Interviewer: What surface does the binder cover?

Designer: A patch of strands, helices and loops on a bacterial NUDIX domain-containing protein. Every structure and every verdict on binding here comes from computation, not from measurement.

Interviewer: The target's sequence is: MQVSAGLVMYRVVGNQNLLEVLLVHPGGPYWKRRDAGVWTIPKGNVESGEDILAAAIREFREETGLVPEAPFTCLGEIRQRSGKRVHGWVFRGTCDPGSIRSNSFEIEWPPKSGRRESFPEVDRADFFTVTMARQKILPAEEPFLKRIEQEFGSGSIS

The 65-residue minibinder starts as: RRRALRRLTRRERRIALRRMRDWFRENGRSDLYEEFMREARSPGSLDDFLRIFARRFDDDIFDFD

Predicted complex (target, then binder):
Amino acid sequence: MQVSAGLVMYRVVGNQNLLEVLLVHPGGPYWKRRDAGVWTIPKGNVESGEDILAAAIREFREETGLVPEAPFTCLGEIRQRSGKRVHGWVFRGTCDPGSIRSNSFEIEWPPKSGRRESFPEVDRADFFTVTMARQKILPAEEPFLKRIEQEFGSGSIS
Amino acid sequence: RRRALRRLTRRERRIALRRMRDWFRENGRSDLYEEFMREARSPGSLDDFLRIFARRFDDDIFDFD
């Protein structure tokens, strides 16, 4: 069974404990016009023999071009319907989302054209409040947002 | 790791597509599934879309016996 690991950057901004999380948008022509429910945390498969947190850090760097900084707080795991596990961590930081540099993949585009085109794995990133992130994020990943809010949200009224 | 992207058989493609459809339905996004199926009407396009989906969302669609 494959195991995946992901890493979330969060920040606290504005006038009172407004949590924001960095989410990433999938690149490629199939996702270009889609927004709600398709953003994800940076994540990917754990390689054979790889430490799970190390995989989360590696995937974050590959997909964003940013170097995450300790300390990392464990968010535990979520289970996909098949029983596959995704382990999550979070760290505090900030960045210019416009500075993201992602690795790439290649597909045939347009369909049936015979042309191979390269696209970024992540085509954009942004910070969202937890409330907005719930609308953007892949529903299966929503539990990570809940756990981040529980850990760092201070119970603030926003 | 790129070598893991072998060509899907016809049976494997049907199973993966059904799993992806079910995933979108369970997440309230059957509209996205329908749009993709209209756009990706060749076996190659379908395989590319399945790989993009699996990469970002759920690679369990490729758990074949």
């Amino acid at each position: 069974m494959q195991v995946s690991a992901g890493l979330v950057m969060y920040r606290v901004v504005g006038n009172q404990n407004l949590l924001e999380v960095l989410l990433v948008h999938p690149g490629g022509p199939y996702w270009k016009r889609r927004d709600a429910g398709v953003w994800t945390i940076p994540k990917g498969n754990v390689e054979s023999g790889e430490d799970i947190l190390a995989a989360a850090i590696r995937e974050f760097r590959e997909e964003t071009g940013l170097v995450p900084e300790a300390p990392f707080t464990c968010l535990g795991e979520i289970r996909q319907r098949s029983g596959k596990r995704v382990h999550g961590w979070v760290f505090r930081g900030t960045c210019d989302p416009g500075s993201i540099r992602s690795n790439s993949f290649e597909i045939e585009w347009p369909p049936k054209s015979g042309r191979r085109e390269s696209f970024p794995e992540v085509d954009r990133a942004d910070f969202f409040t937890v409330t907005m992130a719930r609308q953007k994020i892949l529903p299966a990943e929503e539990p990570f947002l809940k756990r981040i809010e529980q850990e760092f949200g201070s119970g603030s009224i926003s | 790791r790129r070598r893991a992207l072998r060509r899907l058989t016809r049976r494997e493609r049907r199973i993966a597509l059904r799993r992806m459809r079910d995933w979108f339905r369970e997440n309230g996004r059957s509209d996205l599934y329908e749009e993709f199926m209209r756009e990706a009407r060749s076996p190659g396009s379908l395989d590319d879309f399945l790989r993009i989906f699996a990469r970002r969302f759920d690679d369990d669609i490729f758990d074949f016996d």

The first round puts proline in place of Ile52, in the binder's third helix. What happens?

Designer: The starting design has no reliable placement on the target, so Ile52 has no contacts to describe. Predicted affinity rises, and this becomes the running best. Pro52 rests against the target's Phe105 and Ile107. Its compact ring may suit that nonpolar patch, or it may reshape the helix.

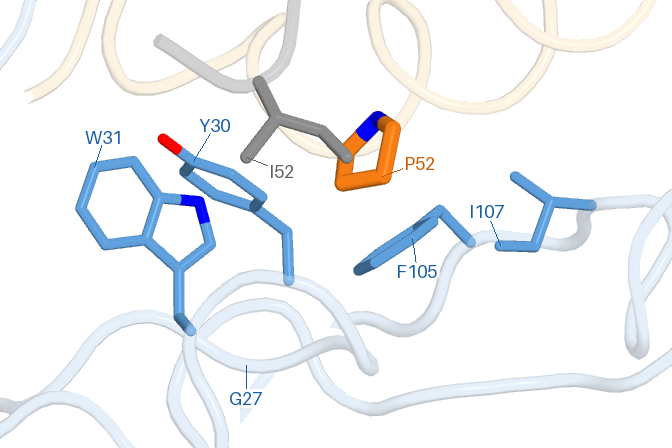
Proline (orange) in place of Ile52 (gray), with target residues including Phe105 and Ile107 (blue). Only one of the repeated predictions is pictured each time, with dashes for its possible hydrogen bonds; the text goes by what most predictions agree on, which may be fewer bonds.

Interviewer: What about leucine in place of Asp48, in the same helix?

Designer: Asp48 lies against the target's Glu108, a like charge. Predicted binding is about the same, so the edit is not kept. Leu48 reaches the target's Pro29, Ile107 and Trp109, but trading apparent repulsion for nonpolar contact brings no clear gain, which the contacts don't explain.

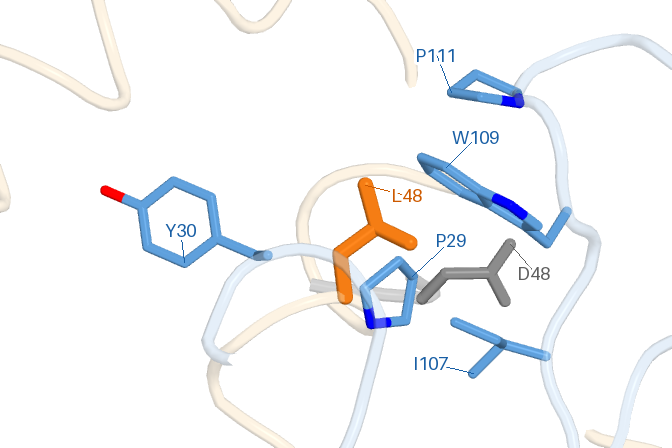
Leucine in place of Asp48, with the target's Pro29, Ile107 and Trp109.

Interviewer: And asparagine in place of Arg55, further along that helix?

Designer: Arg55 forms a salt bridge with the target's Glu121. Predicted affinity holds level, and arginine stays. Asn55 leans on the target's Phe105, while the binder's Pro52 leaves the target's Ile107. The salt bridge seems replaceable.

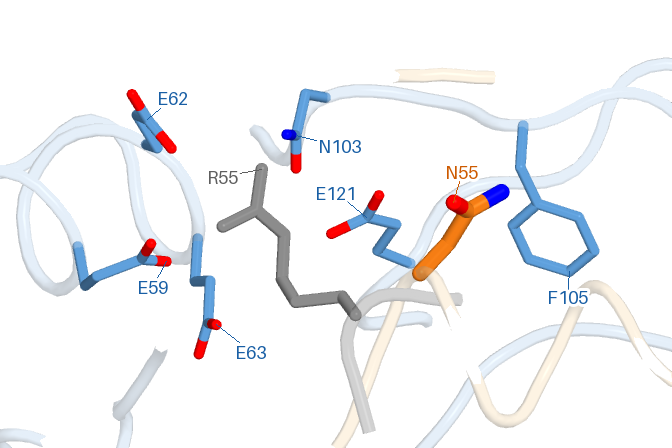
Asparagine in place of Arg55, with the target's Phe105 and Glu121.

Interviewer: Next is methionine in place of Arg29, in the loop after the binder's first helix.

Designer: Arg29 hydrogen-bonds to the target's backbone at Ala36 and Gly37 and touches its Pro139. The design ties with the running best, which stands. The binder shifts, and Met29 meets the target's Trp31 and Val38. Salt bridges break and form elsewhere, perhaps cancelling out.

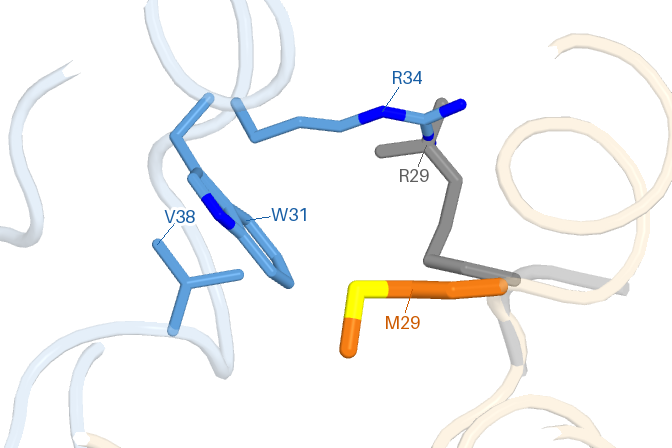
Methionine in place of Arg29, with the target's Trp31, Arg34 and Val38.

Interviewer: How about aspartate in place of Arg51 with glutamine in place of Arg55, both in the third helix?

Designer: Arg51 only grazes the target's Glu106 and Ile107, and Arg55 pairs with its Glu121. The modelled interface is about as good as before, and neither edit is kept. Asp51 contacts the target's Ile107 and Gln55 its Phe105, again suggesting that the salt bridge is optional.

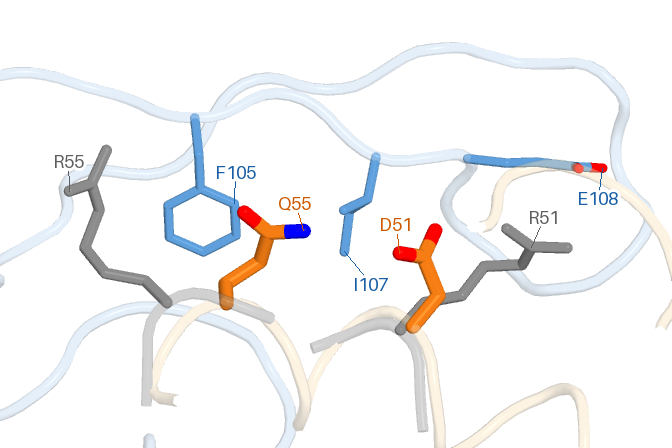
Aspartate in place of Arg51 and glutamine in place of Arg55, with the target's Phe105, Ile107 and Glu108.

Interviewer: What does methionine in place of Glu35 do, in the second helix?

Designer: Glu35 makes a salt bridge with the target's Arg34. Predicted binding is weaker, so glutamate stays. The binder no longer has a dependable placement. Methionine cannot pair with a positive charge, and that pairing may help position this helix.

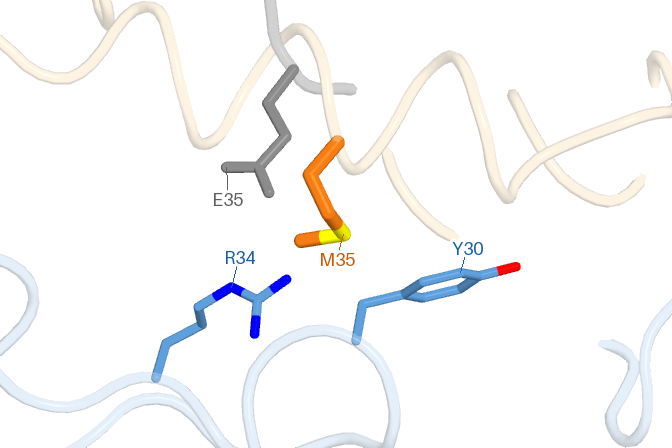
Methionine in place of Glu35, with the target's Tyr30 and Arg34.

Interviewer: This round has tryptophan in place of Glu26, in the first helix, and alanine in place of Arg55.

Designer: Glu26 touches the target's Gln80 and hydrogen-bonds to its Ser82, while Arg55 pairs with its Glu121. The combination is computed to be neutral and is set aside. In a shifted pose, Trp26 lies on the target's Arg81, and Ala55 hardly reaches the target. New hydrogen bonds from the binder's Asn27 and Asp59 may offset the lost polar contacts.

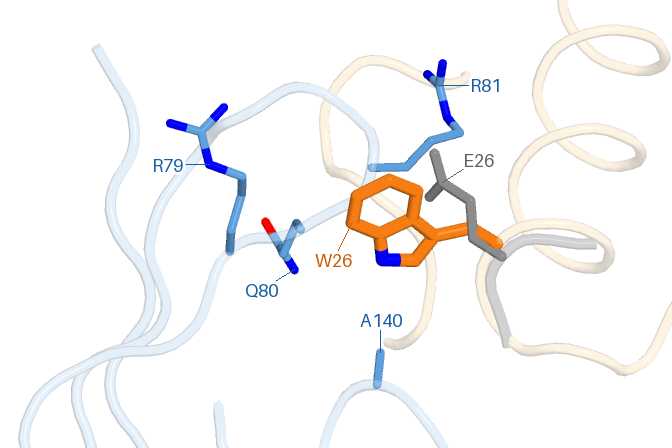
Tryptophan in place of Glu26, with the target's Arg79, Gln80 and Arg81.

Interviewer: And valine in place of Arg29?

Designer: That arginine bonds to the backbone of the target's Ala36 and Gly37. Predicted affinity is essentially unchanged, so the running best stands. Val29 retains contact with the target's Pro139, and the binder's Glu39 gains a salt bridge to the target's Arg33. As with methionine, the backbone bonds appear dispensable.

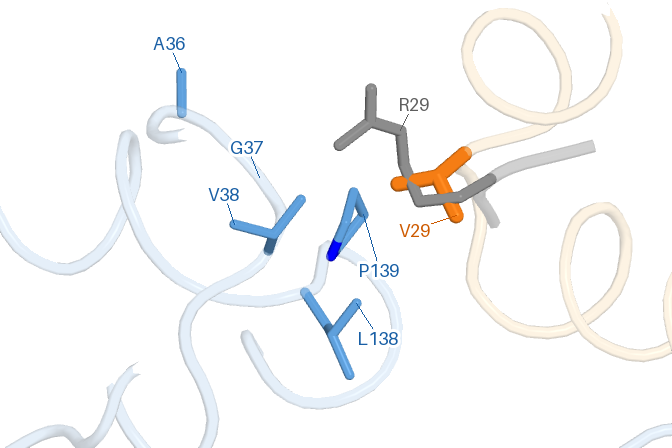
Valine in place of Arg29, with the target's Ala36, Gly37 and Pro139.

Interviewer: What about leucine in place of Phe36, in the second helix?

Designer: Phe36 sits against the target's Tyr30. The designs are about level by the score, and phenylalanine stays. Leu36 fits among the target's Tyr30, Trp31 and Arg34, so an aromatic ring seems unnecessary here.

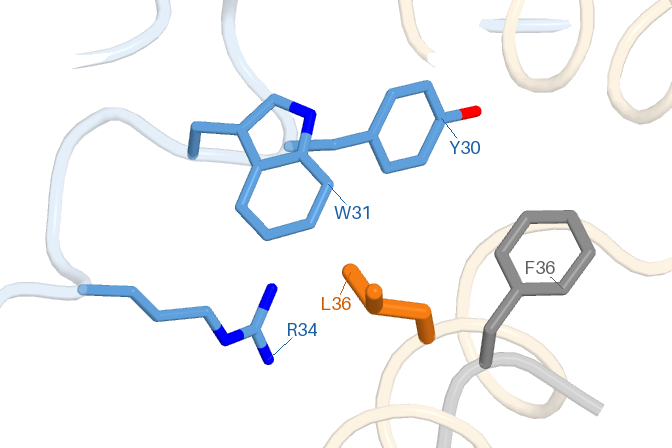
Leucine in place of Phe36, with the target's Tyr30, Trp31 and Arg34.

Interviewer: Now leucine in place of Arg56, in the third helix, and phenylalanine in place of Asp59, in the loop beyond.

Designer: Arg56 touches the target's Pro26 and pairs with its Glu63, while Asp59 just brushes its Asn45. Predicted binding hardly moves, and both edits are dropped. Leu56 nestles against the target's Pro26, Thr40, Glu63 and Val122, and Phe59 finds no lasting partner. Packing may compensate for the lost salt bridge.

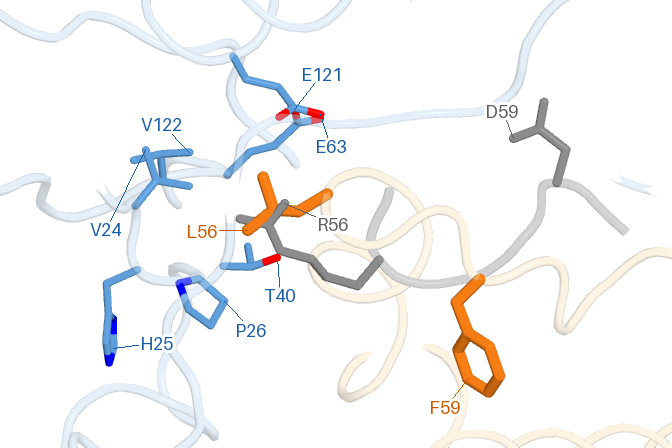
Leucine in place of Arg56 and phenylalanine in place of Asp59, with the target's Pro26, Thr40, Glu63 and Val122.

Interviewer: What of leucine in place of Ala40, in the loop after the second helix?

Designer: Ala40 has no consistent contact with the target. The modelled interface improves, and Leu40 joins Pro52 in the running best. The longer side chain reaches the target's Tyr30, and the binder's Phe49 now meets the target's Trp31. Covering these neighboring rings more fully probably helps.

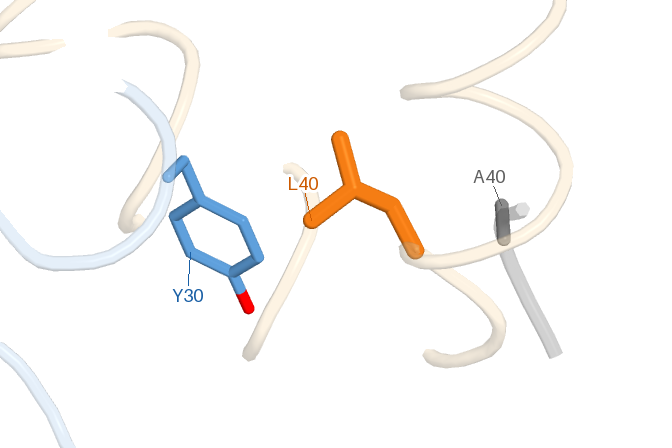
Leucine in place of Ala40, with the target's Tyr30.

Interviewer: Next come leucine in place of Phe49 and leucine in place of Phe57, both in the third helix.

Designer: Phe49 covers the target's Tyr30 and Trp31, and Phe57 sits among its Pro26, Trp31, Thr40 and Leu138. Predicted affinity falls sharply, and the pair is rejected. Both leucines merely skim the target, the binder shifts, and Leu40 loses the target's Tyr30. The smaller side chains probably underfill the space, though this round cannot separate their effects.

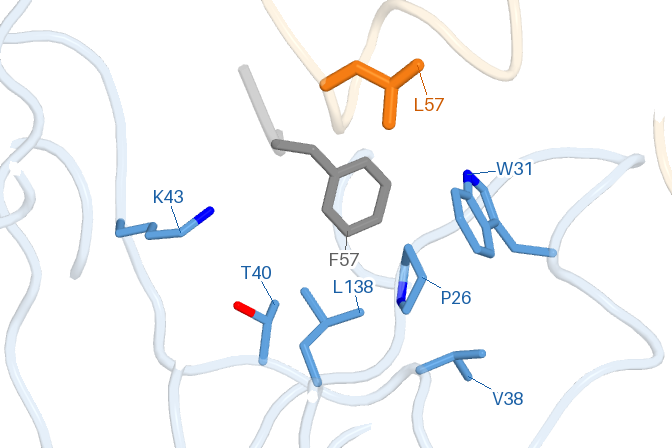
Leucine in place of Phe57, with the target's Pro26, Trp31, Thr40 and Leu138.

Interviewer: And asparagine in place of Leu32, in the second helix, with lysine in place of Arg56?

Designer: Leu32 rests on the target's Arg34. Arg56 now hydrogen-bonds to the target's Thr40 and Glu121 backbone, besides pairing with its Glu63. The result is far inferior by the score and is discarded. No trustworthy pose remains. Asparagine offers less nonpolar surface, and lysine cannot reproduce arginine's spread of hydrogen bonds, so either or both could be responsible.

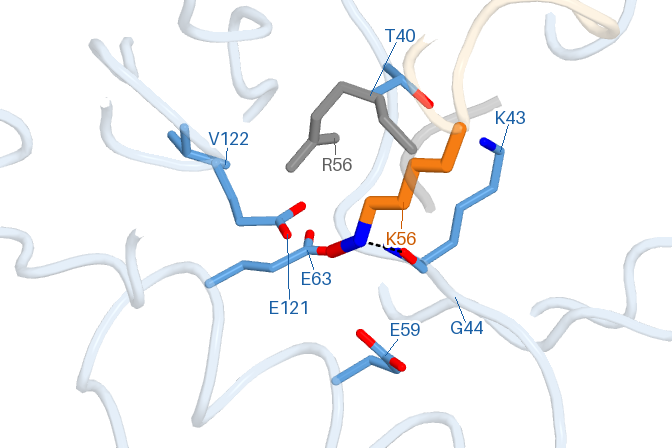
Lysine in place of Arg56, with the target's Thr40, Glu63 and Glu121.

Interviewer: How about phenylalanine in place of Leu32, with methionine in place of Phe53 in the third helix?

Designer: Leu32 contacts the target's Arg34, and Phe53 scarcely meets its Trp31. The pair is computed to be unfavorable and is not kept. Both new side chains contact that tryptophan, but the binder shifts, pulling its Leu40 and Phe49 off the target's Tyr30 and Trp31, respectively. The newcomers may displace better packing.

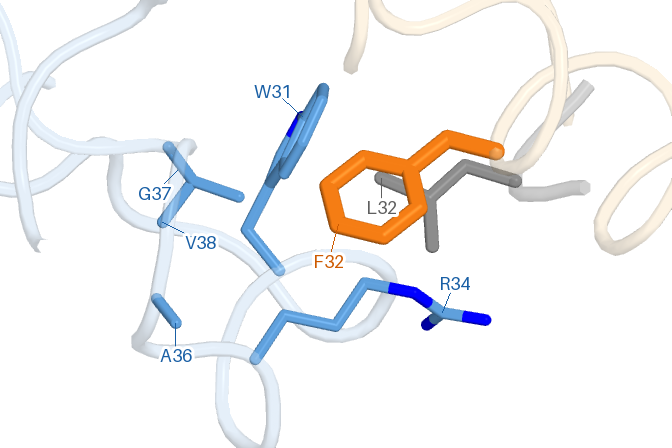
Phenylalanine in place of Leu32, with the target's Trp31, Arg34 and Val38.

Interviewer: What does glutamine in place of Phe57 do?

Designer: Phe57 occupies the space between the target's Pro26, Trp31, Thr40 and Leu138. The modelled interface deteriorates greatly, so the running best stands. Gln57 holds no stable contact, the binder moves, and its Pro52 leaves the target's Phe105. This single edit suggests that the largely nonpolar site is poorly served by a flexible amide.

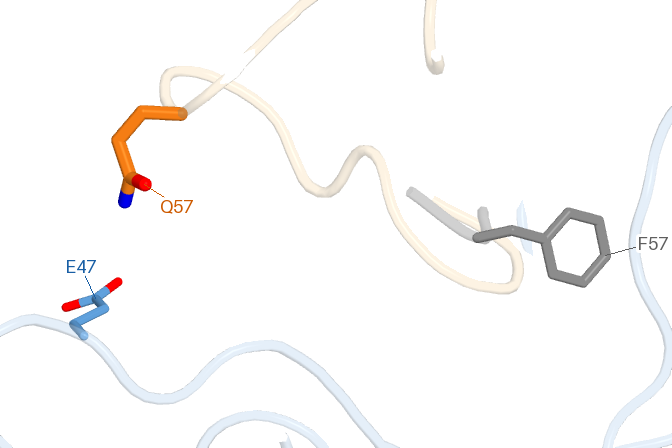
Glutamine in place of Phe57, with the target's Glu47.

Interviewer: Then phenylalanine in place of Arg56, with tyrosine in place of Phe57?

Designer: Arg56 has its polar links to the target's Thr40, Glu63 and Glu121, and Phe57 fills the site just described. Predicted binding is much stronger, and both edits enter the running best. Phe56 lies against the target's Val24, His25, Pro26, Thr40 and Glu121. Tyr57 preserves the old ring's contacts and adds a hydrogen bond to the target's Val38 backbone. Broader packing and that bond may both contribute, but neither edit is tested alone.

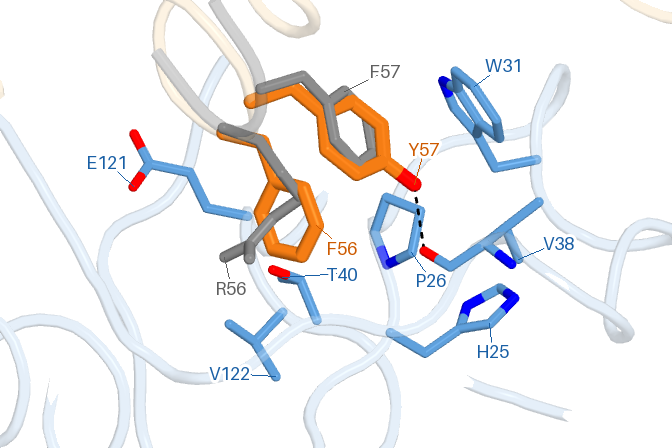
Phenylalanine in place of Arg56 and tyrosine in place of Phe57, with the target's His25, Pro26, Trp31, Val38 and Thr40.

Interviewer: And isoleucine in place of Phe36?

Designer: Phe36 now contacts the target's Tyr30, Trp31 and Arg34. Predicted affinity falls, and phenylalanine stays. Ile36 makes only glancing contact with that arginine. Leucine is tolerated here, albeit in an earlier design, so the trouble may be isoleucine's branching near the backbone more than the missing ring.

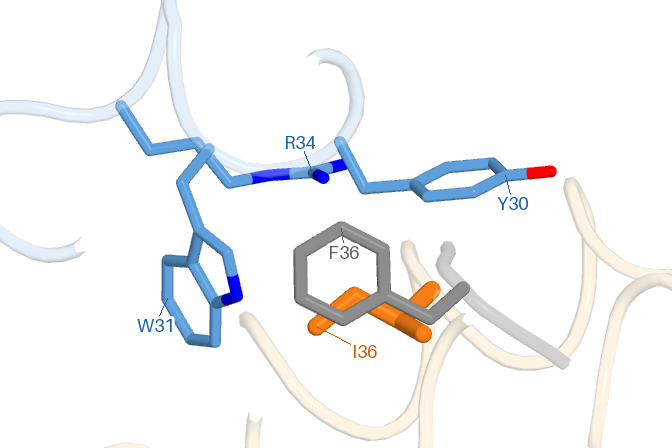
Isoleucine in place of Phe36, with the target's Tyr30, Trp31 and Arg34.

Interviewer: Which design is best overall?

Designer: The one carrying Leu40, Pro52, Phe56 and Tyr57. It is far superior to the start by the score, and its interface is confidently predicted. Its sequence is: RRRALRRLTRRERRIALRRMRDWFRENGRSDLYEEFMRELRSPGSLDDFLRPFARFYDDDIFDFD

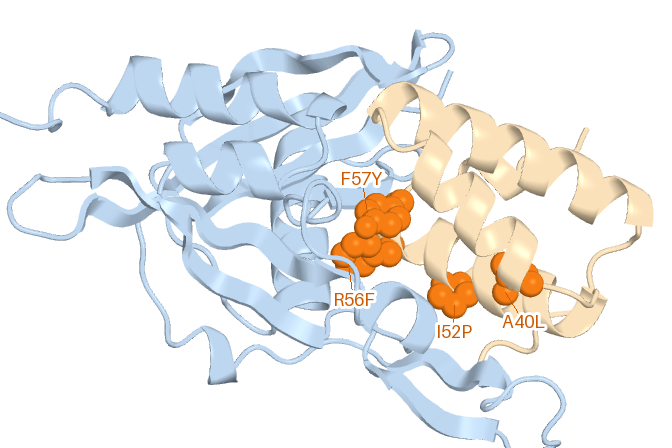
The final complex, with the target pale blue, the binder pale orange and side chains that differ from the start as orange spheres.

Interviewer: So what does this target want from a binder?

Designer: The predictions favor aromatic rings at binder positions 56 and 57, around the target's Pro26 and Thr40, with phenylalanine and tyrosine the best pair tried. They favor nonpolar cover from the binder's Phe36, Leu40 and Phe49 over the target's Tyr30 and Trp31, proline at 52 beside the target's Phe105, and glutamate at 35 facing its Arg34. Binder positions 29 and 55 appear tolerant.

They disfavor glutamine at 57, isoleucine at 36 and methionine at 35. They also argue against leucines at both 49 and 57, asparagine at 32 with lysine at 56, and phenylalanine at 32 with methionine at 53. New contacts seem to help most when the existing packing around the target's Tyr30 and Trp31 survives.